Nanobody variants against the UPF0342 protein LVIS_1488

The target, LVIS_1488 from Lactobacillaceae: MADKMQALGAQLTQALQETDEFKALKAAFATMKEDDATYKLFKRFQQIQMDLQQKQMAGQQVTDDEMSRARDVADQVAKIEAVKTLMDAERGVNALLNQLNQTITQPIQDIYAG

The starting nanobody (VHH): QLQLQESGPGLVKPSETLSLTCTVSGGSINSWNNYWGWIRQPPGKGLEWIGHIYNVENTQYNPSLENRVTISVDTSKNQFSLKLSSVTAADTAVYYCAREKLHTIFLGHRGQGTLVTVSS

Co-folded model of the target and the binder:
Amino acid sequence: MADKMQALGAQLTQALQETDEFKALKAAFATMKEDDATYKLFKRFQQIQMDLQQKQMAGQQVTDDEMSRARDVADQVAKIEAVKTLMDAERGVNALLNQLNQTITQPIQDIYAG
Amino acid sequence: QLQLQESGPGLVKPSETLSLTCTVSGGSINSWNNYWGWIRQPPGKGLEWIGHIYNVENTQYNPSLENRVTISVDTSKNQFSLKLSSVTAADTAVYYCAREKLHTIFLGHRGQGTLVTVSS
């Protein structure tokens, strides 16, 4: 049974890549990456996310200055059209994954509903 | 564990304002890396992004709706809200509130959804 679940997971991964939603995400990221200034700002945003997450996991406090800088970069990134397109594509993929998750887990919810 | 719950009237008359609130629990709405959004699904149609708010007060809206939409945050109640003015039957949909994060494949947290019907 676990082996069957693993095999179906591999098929699902392939099916996901064939969806219009996944293709849109891949295209949106490639387009954003073509603009050097935008891509660098996006990577800076990613690095700030990683740095702050690591501090929080280590029990260290994030300073007010670090938080203010993070919020400022987040705002700059969010206003870029290529990033808005990327977020739109992420939203599409997330909707697919949420629907799939709901379908897969419904029988578990049915057990508790009686 | 992060939870989102929509609340508000299920029936709104044409030309009036649709108003919904999303209560966030298990996490703070005053965060720097979360986008608090509203999406909807009209009957028989796909999901439509309405807009989101981030950094407490910065908003971005779907251009097709932006002149009718206001999204705001009440940090004291850990809530964010949607107001959609001048509604018509075309605004009948299941409305969801959601937590989104930029550039990560993440099963976004969203509420169970609430049906809002625009009818006389």
């Amino acid at each position: 049974m676990a082996d069957k679940m693993q095999a179906l997971g591999a098929q699902l991964t392939q099916a996901l890549q064939e969806t219009d939603e996944f293709k849109a995400l891949k295209a949106a990221f490639a387009t954003m990456k073509e603009d050097d200034a935008t891509y660098k700002l996006f990577k800076r945003f990613q690095q700030i996310q990683m740095d702050l997450q690591q501090k929080q996991m280590a029990g260290q406090q994030v300073t007010d200055d670090e938080m203010s800088r993070a919020r400022d970069v987040a705002d700059q990134v969010a206003k870029i059209e290529a990033v808005k397109t990327l977020m739109d594509a992420e939203r599409g993929v997330n909707a697919l994954l949420n629907q799939l998750n709901q379908t897969i887990t419904q029988p578990i919810q049915d057990i508790y509903a009686g | 564990q992060l939870q989102l719950q929509e609340s508000g009237p299920g029936l709104v008359k044409p030309s009036e304002t649709l108003s919904l609130t999303c209560t966030v629990s298990g996490g703070s709405i005053n965060s720097w890396n979360n986008y608090w959004g509203w999406i909807r699904q009209p009957p028989g149609k796909g999901l439509e992004w309405i807009g989101h708010i981030y950094n407490v007060e910065n908003t971005q809206y779907n251009p097709s709706l932006e002149n009718r939409v206001t999204i705001s945050v009440d940090t004291s109640k850990n809530q964010f809200s949607l107001k959609l003015s001048s509604v018509t039957a075309a605004d009948t949909a299941v409305y969801y509130c959601a937590r989104e994060k930029l550039h990560t494949i993440f099963l976004g947290h969203r509420g169970q959804g609430t049906l809002v019907t625009v009818s006389s």

The site lay on the target's helices. The binder's Trp32 in CDR1 covered a largely nonpolar patch around target Phe45, Leu52 and Met67, while CDR2 hydrogen-bonded to target Arg71, Asp75 and the Ala78 backbone. In CDR3, Leu102 touched target Phe45, Val83 and Met87, and Glu100 paired with target Arg91. Numbering runs sequentially along each chain, without an antibody scheme. All structures and outcomes here were computed, and none was measured.

1. The predicted effect of S31W with L102Y on binding was about neutral. Binder Ser31 had only grazed target Arg71, and tryptophan found no lasting partner. The nanobody adopted a different pose, with Tyr102 against target Asn94 instead of the leucine's nonpolar patch. The starting sequence remained the working design.

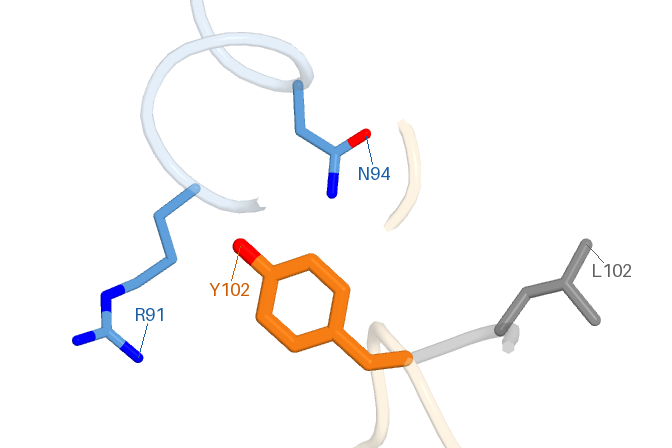
L102Y, with the old binder laid onto the new pose, showing the old side chain in gray, the new in orange, and target Arg91 and Asn94 in blue. The close-ups each come from a single predicted structure, whose polar contacts are dashed; only those that persist from model to model count as bonds in the text.

2. For G108H in CDR3, the computed verdict was stabilizing for binding. Glycine had made only marginal contact with target Asn94 and Asn98, whereas histidine rested against Asn94. Hydrogen bonds also appeared from binder Asn33 to target Gln49 and from the binder's Ile105 backbone to target Asn94. Adding a side chain may have helped seat the loop. This candidate became the working design.

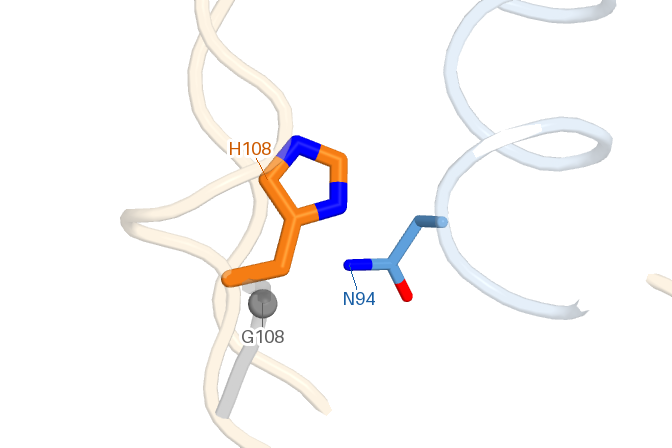
G108H beside target Asn94.

3. The F106D candidate's predicted grip was looser than before. Phenylalanine in CDR3 had skimmed target Leu97, while aspartate made a backbone hydrogen bond to target Asn94. Binder His103 gained contacts with target Glu90, but binder Asn33, Tyr35 and Leu102 lost target Gln49, Ala78 and Phe42, respectively. Those losses may have outweighed the gains, and the working design stayed unchanged.

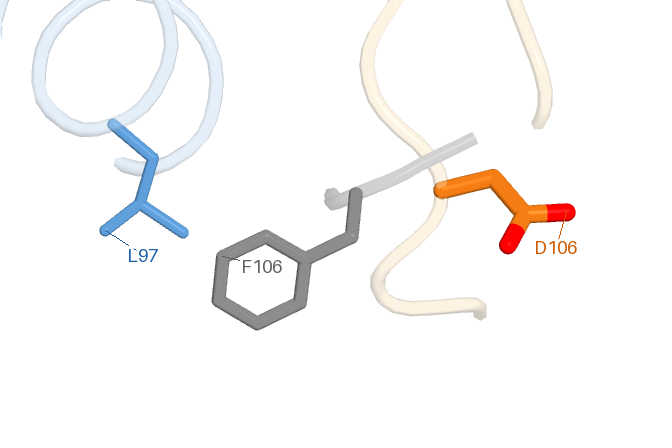
F106D beside target Leu97.

4. H103G with F106D left the nanobody a far stronger predicted binder. His103 had lain against target Phe42 and Gln46 and hydrogen-bonded to Gln49. Glycine gave those contacts up, kept the backbone hydrogen bond to target Glu90 and added one to Gln46. Binder Asp106 hardly reached target Asn94. Only H103G separated this candidate from the previous one, so it accounted for the gain, at least alongside Asp106. Removing the ring probably let the backbone fit the helices more closely. Both edits were carried forward.

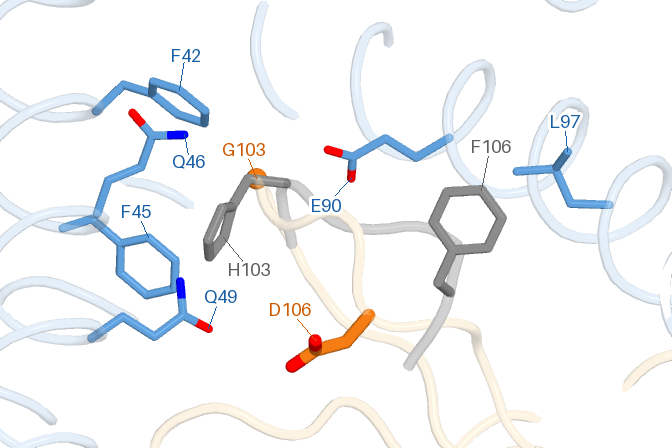
H103G and F106D with target Phe42, Gln46, Gln49, Glu90 and Leu97.

5. With W32M and N58H, the modelled complex weakened. Tryptophan had spanned target Phe45, Ile48, Gln49, Leu52, Met67, Ala70, Arg71 and Ala74, of which methionine kept only Leu52, Ala70 and Ala74. In CDR2, position 58 traded a hydrogen bond to target Asp75 for contact with Lys79. Neighbouring CDR1 hydrogen bonds also disappeared. A thin chain probably replaced the broad ring poorly, though either edit could have contributed. Neither was kept.

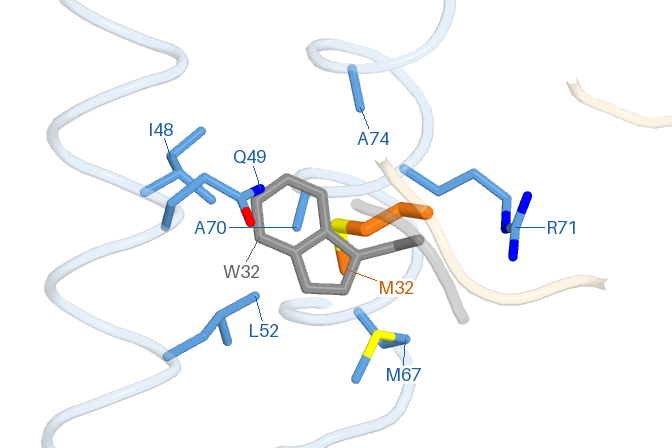
W32M among target Ile48, Leu52, Met67, Ala70, Arg71 and Ala74.

6. The effect of N33G with T104S on predicted binding was favorable. In CDR1, glycine surrendered asparagine's hydrogen bond to target Gln49, while in CDR3, serine stayed at the fringe of target Glu90, as threonine had. The new contacts lay elsewhere: binder Trp32 hydrogen-bonded to the target's Ala70 backbone, binder Tyr35 reached target Phe45, and binder Leu102 reached target Leu86. Smaller neighbours may have let these side chains settle in, despite some lost hydrogen bonding to target Arg71. Both edits entered the working design, their shares unresolved.

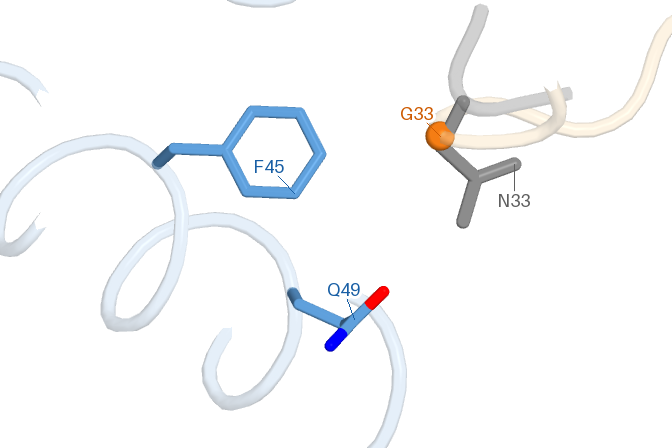
N33G beside target Phe45 and Gln49.

7. For Q60N with L102Y, the predicted verdict was strongly destabilizing. Binder Gln60 had hydrogen-bonded to the target's Ala78 backbone, and Leu102 had filled a pocket of target Phe42, Phe45, Val77, Val83, Leu86 and Met87. The candidate could not be placed reliably, so its contacts were unknown. Asparagine may have been too short, or tyrosine too large. Since L102Y was tolerated in candidate 1, in another pose and background, it could not simply take the blame.

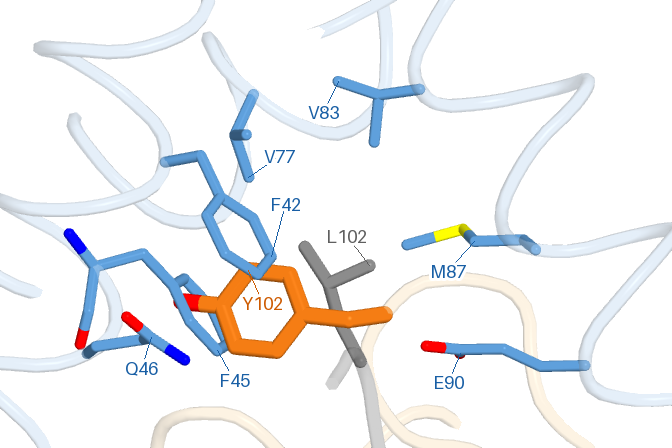
L102Y, laid onto the earlier design's pose, among target Phe42, Phe45, Val77, Val83 and Met87.

8. With N55D and Q60W in CDR2, the modelled grip loosened. Asn55 had hydrogen-bonded to the target's Arg71 backbone, but aspartate held no consistent contact. Trp60 leaned on target Lys84 in place of glutamine's bond to the Ala78 backbone, and binder Tyr35 lost contacts too. Amides can donate hydrogen bonds to backbone carbonyls, which may explain why the original pair suited this helix.

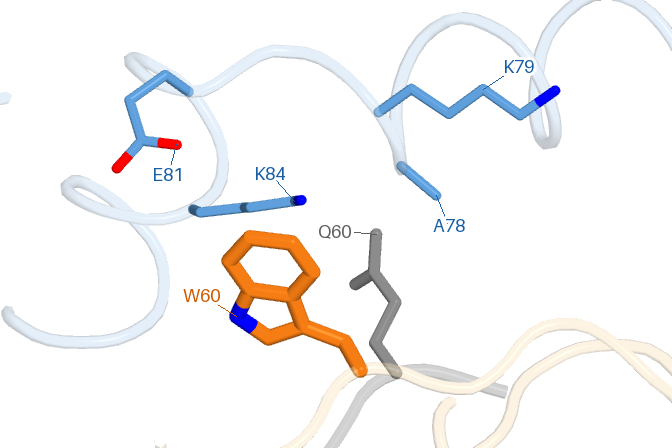
Q60W near target Ala78, Lys79, Glu81 and Lys84.

9. Y35K with L102H left the nanobody a much weaker binder in the prediction. Tyr35 had contacted target Phe45, Ala78 and Met87 and hydrogen-bonded to the Ala74 backbone, next to the pocket holding binder Leu102. No dependable pose emerged. Burying charged or polar groups against this greasy surface was probably costly, although the edits were not separated.

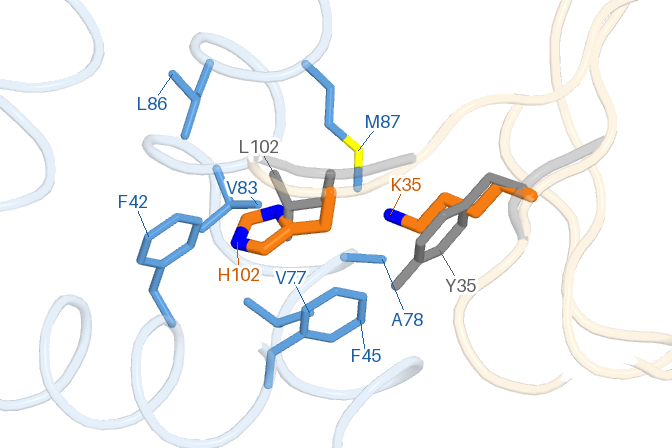
L102H and Y35K, laid onto the earlier design's pose, with target Phe42, Phe45, Ala78, Val83 and Met87.

10. Owing to N58I with L102D, the computed complex weakened sharply. Its geometry was too uncertain to read, but isoleucine's side chain could not have reproduced Asn58's hydrogen bond to target Asp75. In the old pose, Asp102 would also have put a charge into the target's hydrophobic pocket. Either could explain the loss.

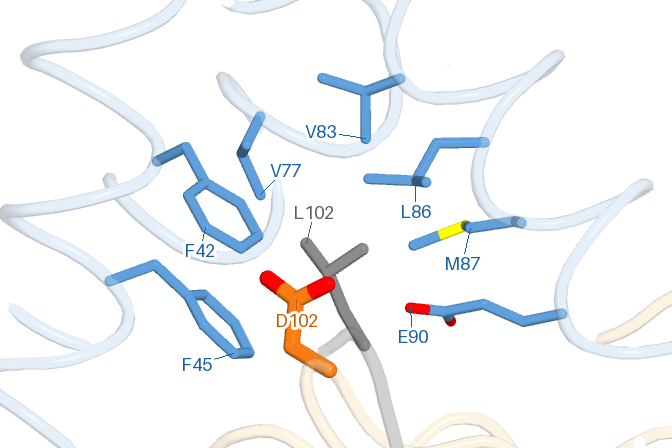
L102D, laid onto the earlier design's pose, among target Phe42, Phe45, Val77, Val83, Leu86 and Met87.

11. The predicted effect of G103Y with S104L was severely detrimental. Binder Gly103 had held target Glu90 through its backbone, while Ser104 only brushed target Gln49 and Glu90. No trustworthy arrangement was found for the candidate. Crowding seemed plausible, given that glycine had also outperformed histidine at 103, but the leucine may have contributed.

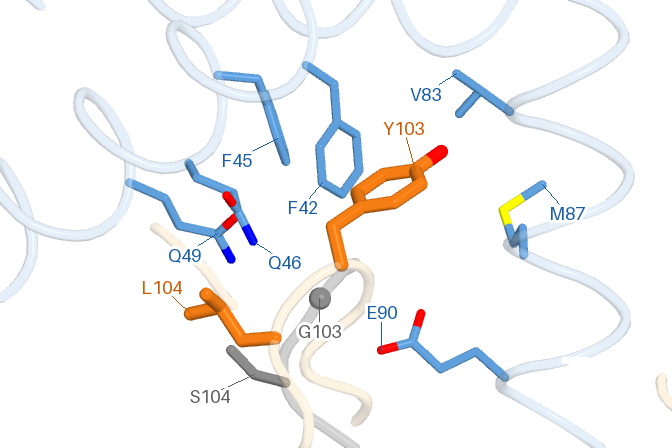
G103Y and S104L with target Phe42, Phe45, Gln46, Gln49 and Glu90.

12. For I105L alone, the computed verdict was destabilizing. This CDR3 isoleucine had nestled against target Leu25, Glu90, Val93 and Asn94, whereas leucine kept no stable contact. Binder Tyr35 also lost contacts, and gains by binder Leu107 and His108 did not compensate. Since the two side chains are isomers, the position of the branch probably mattered more than hydrophobicity.

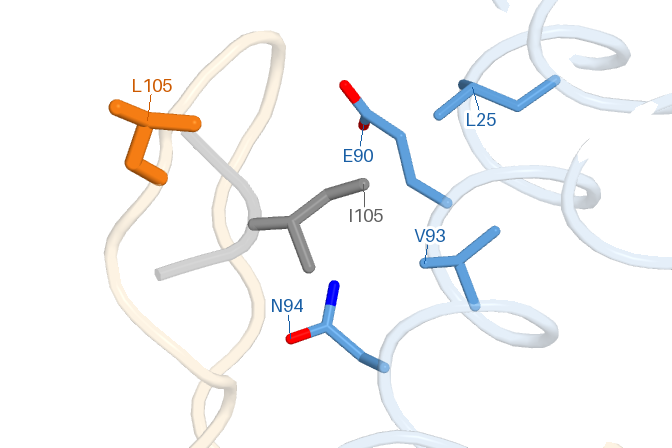
I105L beside target Leu25, Glu90, Val93 and Asn94.

13. With G33F and K101D, the expected grip was far looser. Binder Gly33 had sat just within reach of target Phe45, and Lys101 in CDR3 had hydrogen-bonded to target Gln49. Without a reliable pose, the explanation stayed tentative: phenylalanine may have crowded CDR1, while aspartate reversed a charge and removed a hydrogen-bond donor.

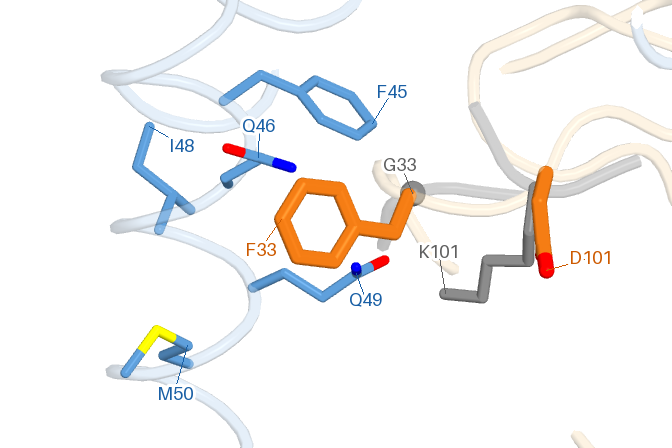
G33F and K101D, laid onto the earlier design's pose, near target Phe45, Gln46 and Gln49.

14. Y35R with E100D left a far weaker predicted binder. The model did not settle on a convincing complex. Arginine replaced a ring that had lain against target Phe45 and Met87, and aspartate shortened the side chain that had formed a salt bridge with target Arg91. Both were plausible liabilities, which this candidate could not distinguish.

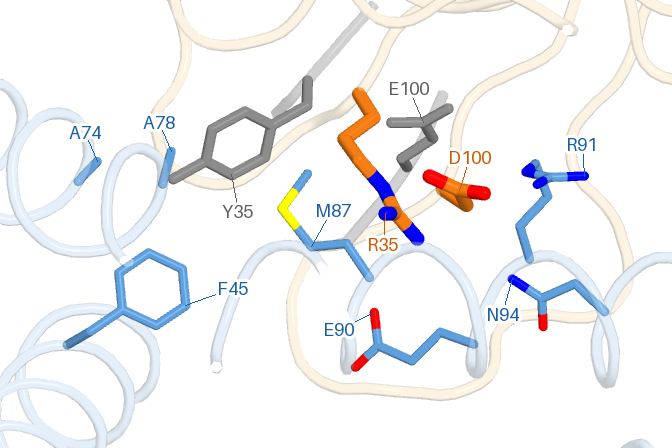
Y35R and E100D with target Phe45, Ala74, Ala78, Met87 and Arg91.

15. Owing to S104K with I105L, the modelled complex weakened. Lys104 reached further than serine, touching target Gln49 and hydrogen-bonding to Gln53. Leu105 retained target Val93 and Asn94 but missed Leu25 and Glu90, and binder Tyr35 again lost contacts. The added polar contact apparently did not make up for leucine's poorer fit.

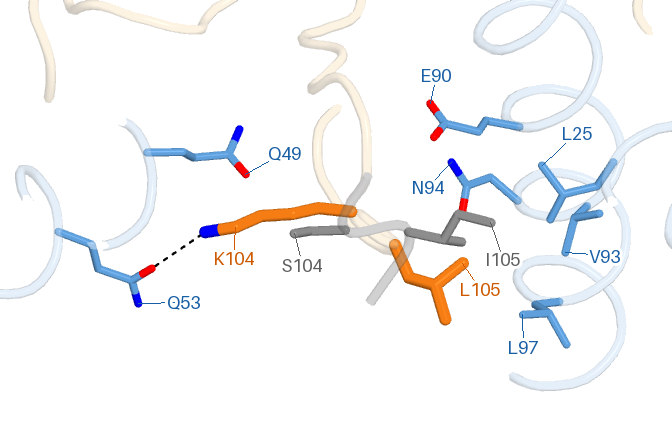
I105L and S104K with target Leu25, Gln49, Gln53, Val93 and Asn94.

16. The effect of W32L with N55Y on computed binding was strongly detrimental. Leucine covered only target Leu52 and Met67 of tryptophan's broad patch and lost the hydrogen bond to the Ala70 backbone. Tyr55 gave up asparagine's bond to the target's Arg71 backbone, instead lying across target Ala70, Arg71 and Ala74 and bonding to Gln49. It thus occupied some of the vacated surface, seemingly without replacing what tryptophan had supplied.

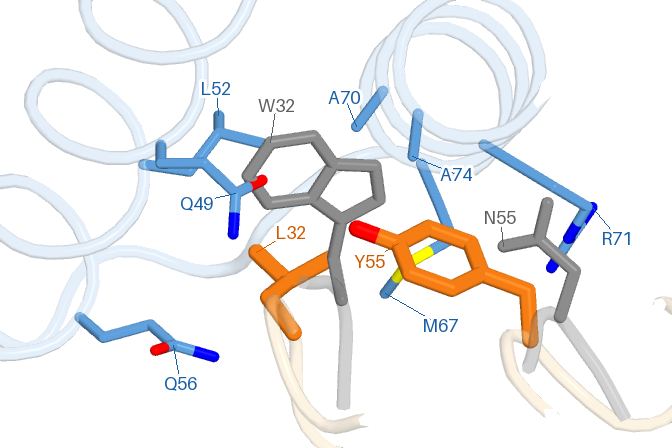
W32L and N55Y among target Gln49, Leu52, Met67, Ala70, Arg71 and Ala74.

17. For E100D alone, the predicted verdict was heavily destabilizing. Glutamate had both lain against target Arg91 and formed a salt bridge with it, while the aspartate candidate had no credible pose. The charge was unchanged, so the likely problem was the reach lost with one methylene. This edit could also have explained candidate 14, leaving the cost of Y35R unknown.

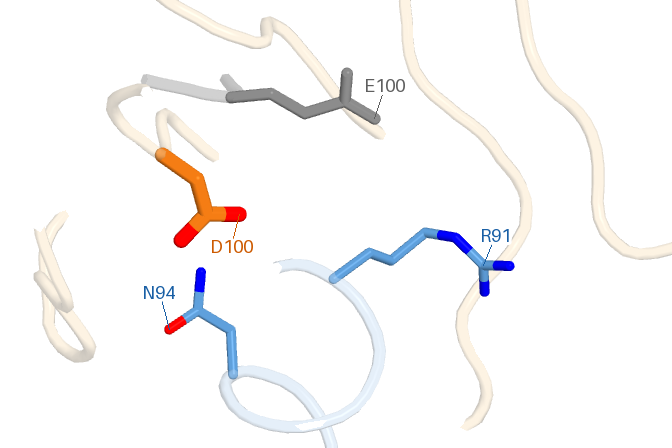
E100D beside target Arg91 and Asn94.

The best design overall was candidate 6, carrying N33G, H103G, T104S, F106D and G108H. It was predicted to bind far better than the start, with a confidently modelled interface.

Its sequence: QLQLQESGPGLVKPSETLSLTCTVSGGSINSWGNYWGWIRQPPGKGLEWIGHIYNVENTQYNPSLENRVTISVDTSKNQFSLKLSSVTAADTAVYYCAREKLGSIDLHHRGQGTLVTVSS

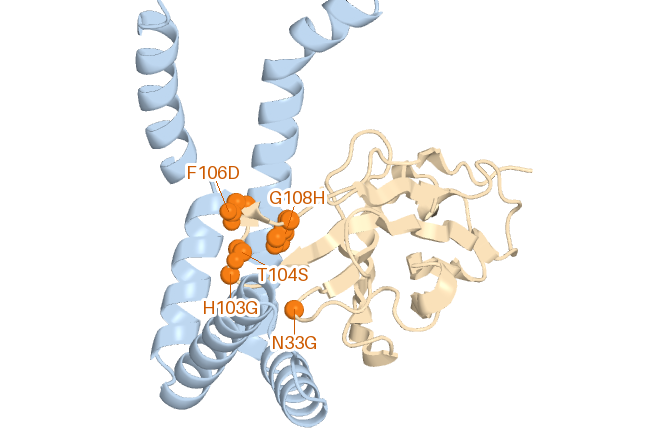
The whole final complex, with the target pale blue, the binder pale orange and the side chains that differ from the start as orange spheres.

Against this target, the predictions favored a binder with a closely fitted nonpolar core: a broad tryptophan at 32, a tyrosine at 35 that both packed and hydrogen-bonded, leucine at 102 in the pocket, and isoleucine at 105. Around that core, they favored full-length glutamate at 100 for target Arg91, and amides at 55, 58 and 60 along the target helix from Arg71 to Ala78. Glycine suited binder position 103 and histidine 108, with small residues preferred at 33 and 104.

The predictions argued against shortening binder Glu100, swapping Ile105 for leucine, or introducing Asp106 while His103 remained. On the less direct evidence of paired edits, they also disfavored shrinking Trp32, placing charge at 35 or 102, and adding bulk at 33, 103 or 104.